# A nanobody against a bacterial nucleotidyltransferase family protein

The starting design is a nanobody that rests all three CDR loops on its target, a bacterial nucleotidyltransferase family protein. All structures and outcomes here are computed predictions, plausible but untested by experiment.

Target: MTIPPFDELGNLPPGIHYCTWDELVARYDLTLQRSRLIDGLKRAIKHLQAAGCRTIYINGSFVSDKLNPNDFDACWDAEGVDMDYLKIHAPSLLDFSNKRAAQKAQYRGELFPSELLADDSGLSFLELFQFDKKQNCKGLIAIDLLRWE

Starting design: QVQLQESGGGLVQAGGSLRLSCTTSGFKGNGIPPSWFRQAPGEEREFVGEIGRSKGYIRYADSVKGRFTISRDNAKNTFYLQMNSLKTEDTAVYYCARRGFMEVRALLEWQYEPWGQGTQVTVSS

Numbering is sequential along each chain, not by an antibody scheme. CDR1 lies against the target helix around Glu127, CDR2 meets target Arg54 and Glu79, and CDR3 pairs its backbone with target Glu115 and Leu117. Each binder variant is compared with the reference, the best design so far.

## The CDR1 side of the interface

Will the target be bound less tightly after I32L/Y57Q?

Yes, far less tightly, the model predicts. In the reference, binder Ile32 nestles against target Ser114, Glu115 and Leu126, while binder Tyr57 covers target Arg54 and Glu79. The variant cannot be placed reliably. Altered branching or the missing aromatic face could spoil the fit.

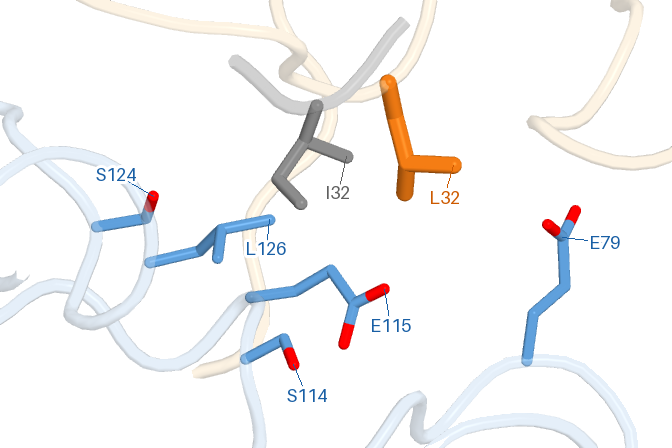
I32L is shown with the old side chain gray, the new one orange, and target residues including Glu115 and Leu126 blue. These views use one predicted model apiece and draw its polar contacts as dashes; a bond that most other predictions lack is treated as absent in the text.

How is the binding outcome of K28T/G31P/R53L characterised?

Predicted binding is impaired. Binder Lys28 ordinarily lies along target Leu123 and Phe131, and binder Arg53 hydrogen-bonds to target Tyr57. Threonine has less reach, and leucine's side chain cannot hydrogen-bond, but without a dependable pose the cause stays open.

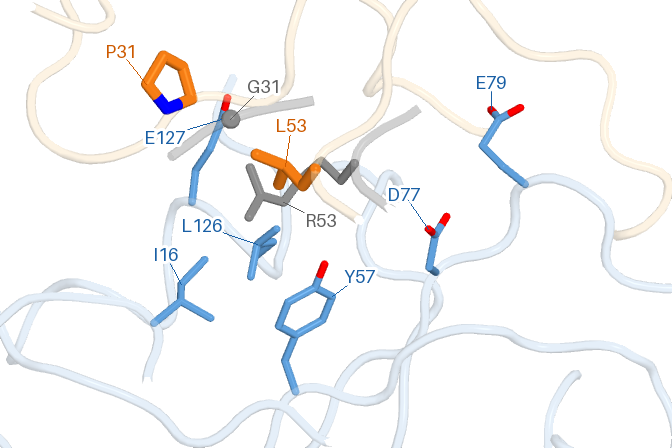
R53L and G31P appear with target Tyr57, Glu79, Leu126 and Glu127.

Does K28T/I32Q/M102V make the binder–target association less stable?

No, computed stability is about the same, and the reference stays. Binder Thr28 gives up the lysine's contacts and Val102 leaves target Leu117, while binder Gln32 hydrogen-bonds to target Glu115. The nanobody shifts, pairing its Ala106 backbone with target Phe96, so gains may offset losses.

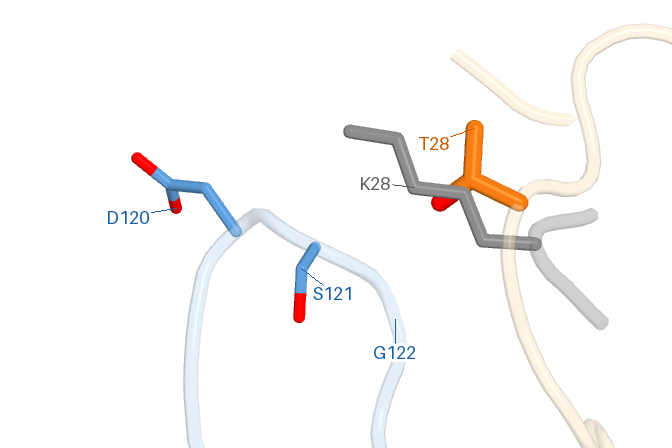
K28T is shown near target Asp120, Ser121 and Gly122, with the old binder overlaid on the new pose.

## CDR2 and its neighbouring loops

Will the target be held less tightly after G56Y/R98A?

Yes, the predicted hold is far weaker. Alanine cannot reproduce binder Arg98's packing on target Leu117 and hydrogen bond to the target Gly122 backbone. Tyrosine also adds bulk where binder Gly56 grazes target Arg54. No trustworthy pose emerges, and either change could be responsible.

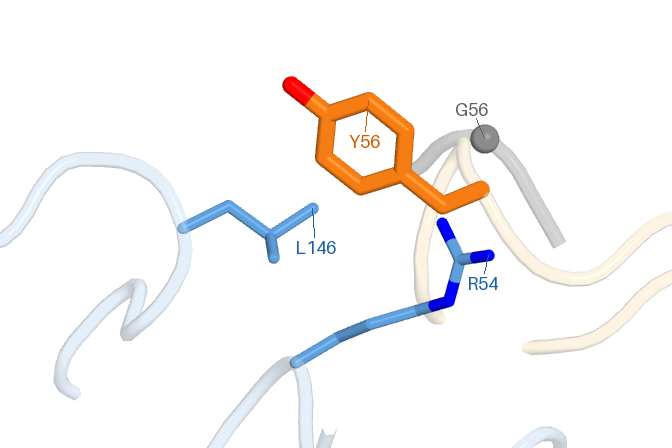
G56Y is overlaid on the earlier pose beside target Arg54 and Leu146.

What is the binding outcome of G52E/F101A?

Modelled binding is greatly impaired. Binder Phe101 normally sits among target Ala78, Met83, Pro113, Glu115 and Leu116, a largely nonpolar patch that alanine probably cannot fill. Binder Glu52 may also repel target Glu79, though the variant's placement is uncertain.

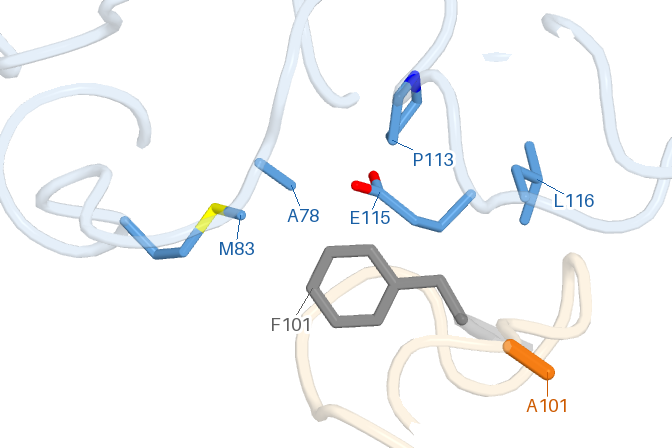
F101A is shown among target Ala78, Met83, Pro113, Glu115 and Leu116.

Does S54Y/K55Y make the association less stable?

Yes, it is expected to be less stable. Binder Ser54 hydrogen-bonds to target Thr55, Asp77 and Glu79, and the binder Lys55 backbone bonds to target Arg54. The model settles on no clear arrangement for the variant. Two large rings may crowd this polar network.

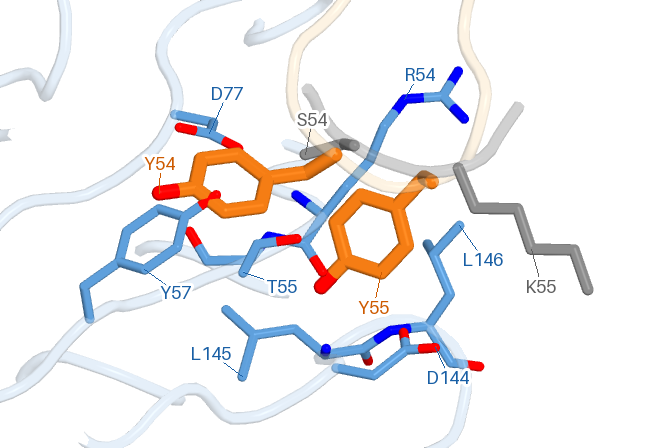
S54Y and K55Y are overlaid on the earlier pose near target Arg54, Thr55 and Asp77.

Will K28T/G31P leave the target less tightly bound?

Yes, less tightly in the prediction. The pair leaves no reliable pose even with binder Arg53 intact. Since K28T also appears in a neutral variant, suspicion falls on proline, which may restrict the backbone where binder Gly31 brushes target Glu127. Neither change is tested alone, however.

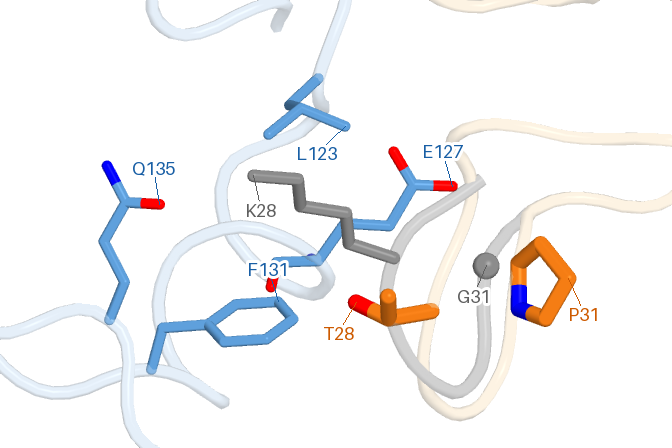
K28T and G31P appear with target Leu123, Glu127, Phe131 and Gln135.

How does binding fare with R53D/G56E/F101W?

Predicted binding is greatly impaired. Binder Arg53, whose backbone bonds to target Glu79, becomes an acid beside an acidic surface, and Glu56 adds further negative charge. Tryptophan may also overfill the patch that holds binder Phe101. With no credible pose, these remain inferences.

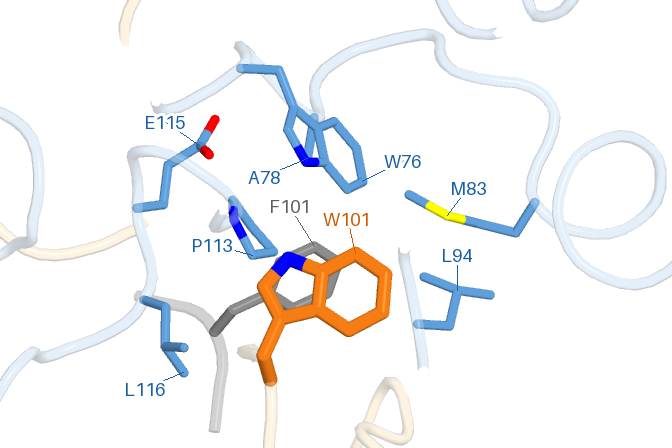
F101W is shown with target Trp76, Met83, Pro113 and Leu116.

Does S54W/R98V destabilise the association?

Yes, computed stability falls sharply. The changes remove the binder hydroxyl beside target Thr55 and Asp77 and the long side chain reaching target Gly122, and the binder's position becomes uncertain. Both variants with an aromatic at binder position 54 fare poorly, which suggests limited room.

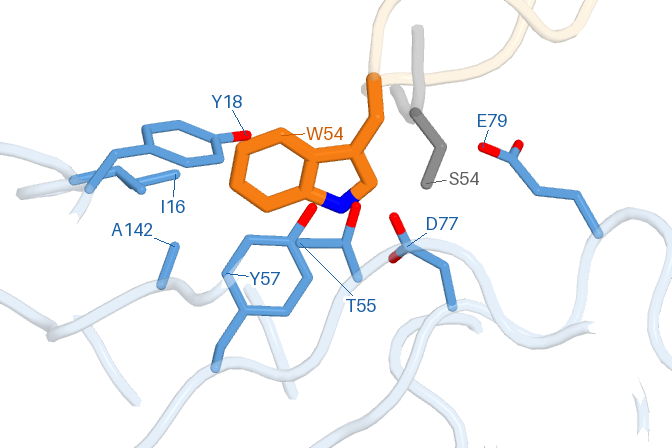
S54W is overlaid on the earlier pose near target Thr55, Tyr57, Asp77 and Glu79.

## CDR3 and the start of CDR1

Will the target be bound less tightly after I58V/L107Q?

No, it is predicted to be bound far more tightly, and this variant becomes the reference. Binder Leu107 has no lasting contact, whereas Gln107 rests against target Asp95 and hydrogen-bonds to it, as suits an amide beside an acid. The binder Ala106 backbone also pairs with target Phe96 and Ser97, although some CDR1 contacts go. Binder position 58 has no steady contact either way, so glutamine is the likelier contributor, but valine could act indirectly.

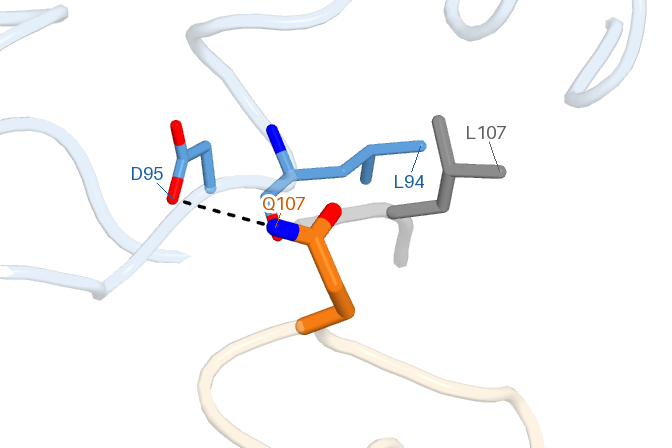
L107Q is shown beside target Leu94 and Asp95, with the old binder overlaid on the new pose.

What is the binding outcome of F27Y/F101L/L108F?

Modelled binding improves, and all three changes join the reference. Binder Leu101 covers less than phenylalanine but keeps the backbone bonds to target Glu115 and Leu117. Binder Phe108 loses a backbone bond to target Leu94 yet takes over target Met83 and Leu116. Binder Tyr27 only skims target Glu127. The pose shifts and CDR1 regains contacts with target Ile16, Glu127 and Phe131, so the benefit may be shared across loops.

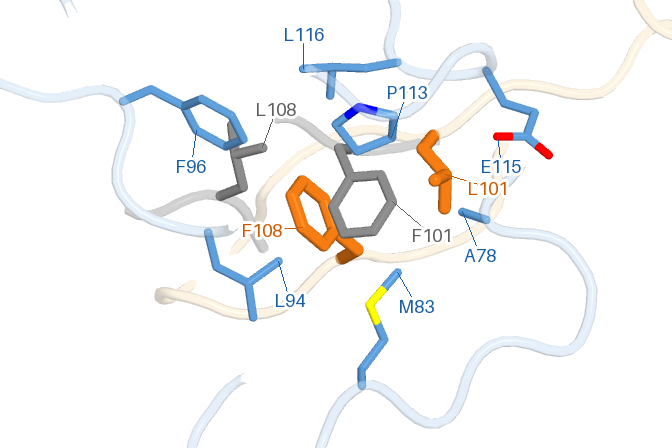
F101L and L108F appear with target Met83, Leu94, Phe96, Pro113 and Leu116.

Does K28T/L101F make the association less stable?

Yes, much less stable by the model's estimate. Binder Thr28 touches target Glu127 but loses the lysine's hydrogen bonds and its packing on target Leu123 and Phe131. Binder Phe101 regains target Ala78 and Met83 while losing the backbone bond to target Leu117. Rings at both binder positions 101 and 108 may compete for one patch.

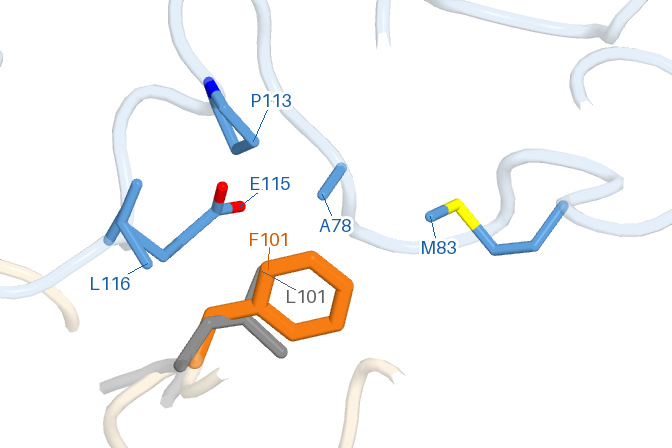
L101F is shown among target Ala78, Met83, Pro113, Glu115 and Leu116.

Will the target be held less tightly after K28R/F108L?

No, the predicted hold is tighter, making this the new reference. Binder Arg28 preserves the lysine's packing on target Leu123 and Phe131 and its bonds to target Glu127 and Gln135. Binder Leu108 only brushes the patch that phenylalanine covers. These contacts do not explain the gain.

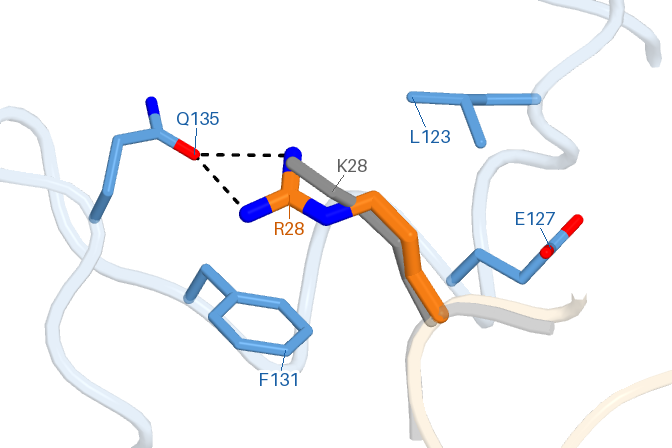
K28R appears with target Leu123, Glu127, Phe131 and Gln135.

## Around target Gln130 and Glu79

How is the binding outcome of N30G/R99S characterised?

Computed binding is greatly impaired. Binder Asn30 lies against target Ile16 and hydrogen-bonds to target Gln130, while binder Arg99 forms a salt bridge with target Glu79. Neither smaller replacement keeps a steady contact, and a new backbone bond from binder Gly29 to target Gln130 apparently cannot compensate.

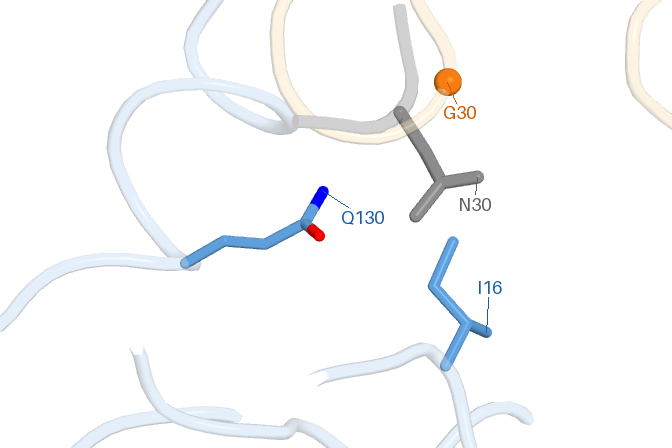
N30G is shown beside target Ile16 and Gln130.

Does N30F/G52H make the association less stable?

Yes, it is predicted to be far less stable. Binder Phe30 adds packing on target Leu126 but loses the side-chain bond to target Gln130. Binder His52 gains contacts with target Arg54 and Glu79. Meanwhile, binder Arg28 loses its packing on target Leu123 and its hydrogen bonds, suggesting that added bulk unsettles CDR1.

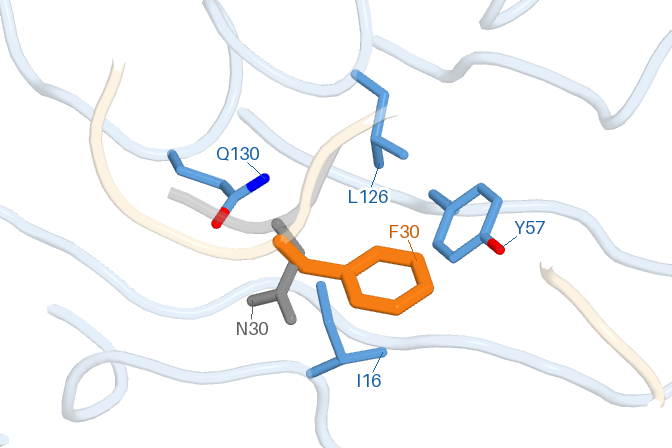
N30F appears with target Ile16, Tyr57, Leu126 and Gln130.

Will the target be bound less tightly after G31L/R53K/G56T?

Yes, far less tightly in the model. Binder Lys53 gains a salt bridge with target Asp77 but lacks arginine's contacts with target Tyr57 and Leu126. Neither glycine replacement finds a steady partner. The nanobody shifts, and CDR1 loses contacts with target Ile16, Leu126 and Gln130, which may outweigh the new charge pair.

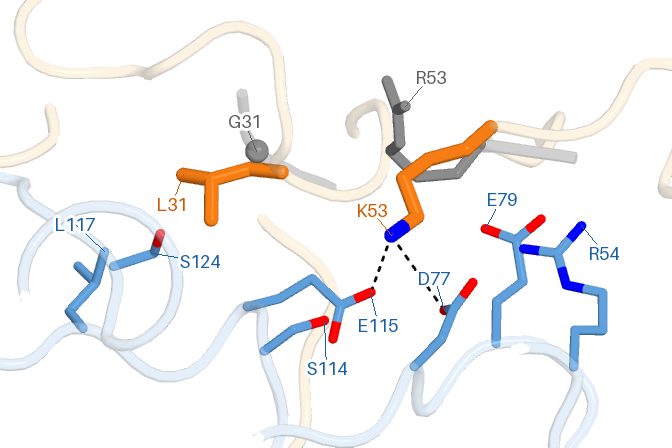
R53K and G31L are shown with target Asp77, Glu79 and Glu115, with the old binder overlaid on the new pose.

## The whole interface

The best design carries F27Y/K28R/I58V/F101L/L107Q and is predicted to bind far better than the start.

Its sequence: QVQLQESGGGLVQAGGSLRLSCTTSGYRGNGIPPSWFRQAPGEEREFVGEIGRSKGYVRYADSVKGRFTISRDNAKNTFYLQMNSLKTEDTAVYYCARRGLMEVRAQLEWQYEPWGQGTQVTVSS

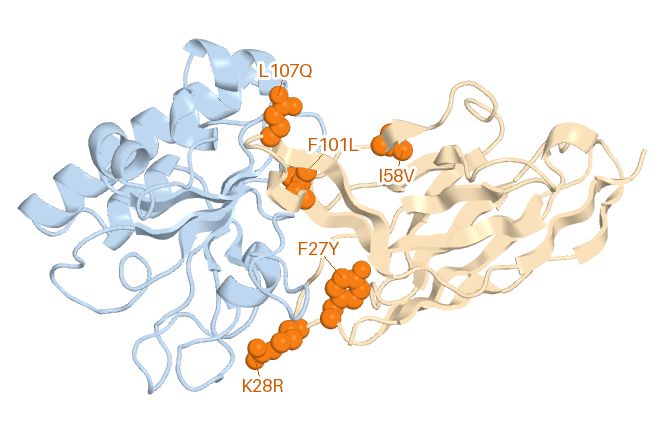
The whole complex shows the target in pale blue, the binder in pale orange, and side chains that differ from the start as orange spheres.

The predictions favor a binder that keeps all three loops engaged, though grouped changes make each preference an inference. In CDR1, they favor a long basic side chain at 28 across target Leu123 and Phe131, and an amide at 30 for target Gln130. In CDR2, they favor Arg53, a small hydroxyl at 54 and an aromatic at 57, gathered around target Glu79.

In CDR3, they favor arginines at 98 and 99 for target Gly122 and Glu79, and a moderately sized nonpolar residue at 101 that preserves backbone pairing. Glutamine at 107 accompanies a large gain, although its contact with target Asp95 is not among the best design's main ones.

They disfavor replacing binder glycines 31, 52 and 56, adding acids near target Glu79, placing aromatics at binder position 54, and using phenylalanine at both binder positions 101 and 108.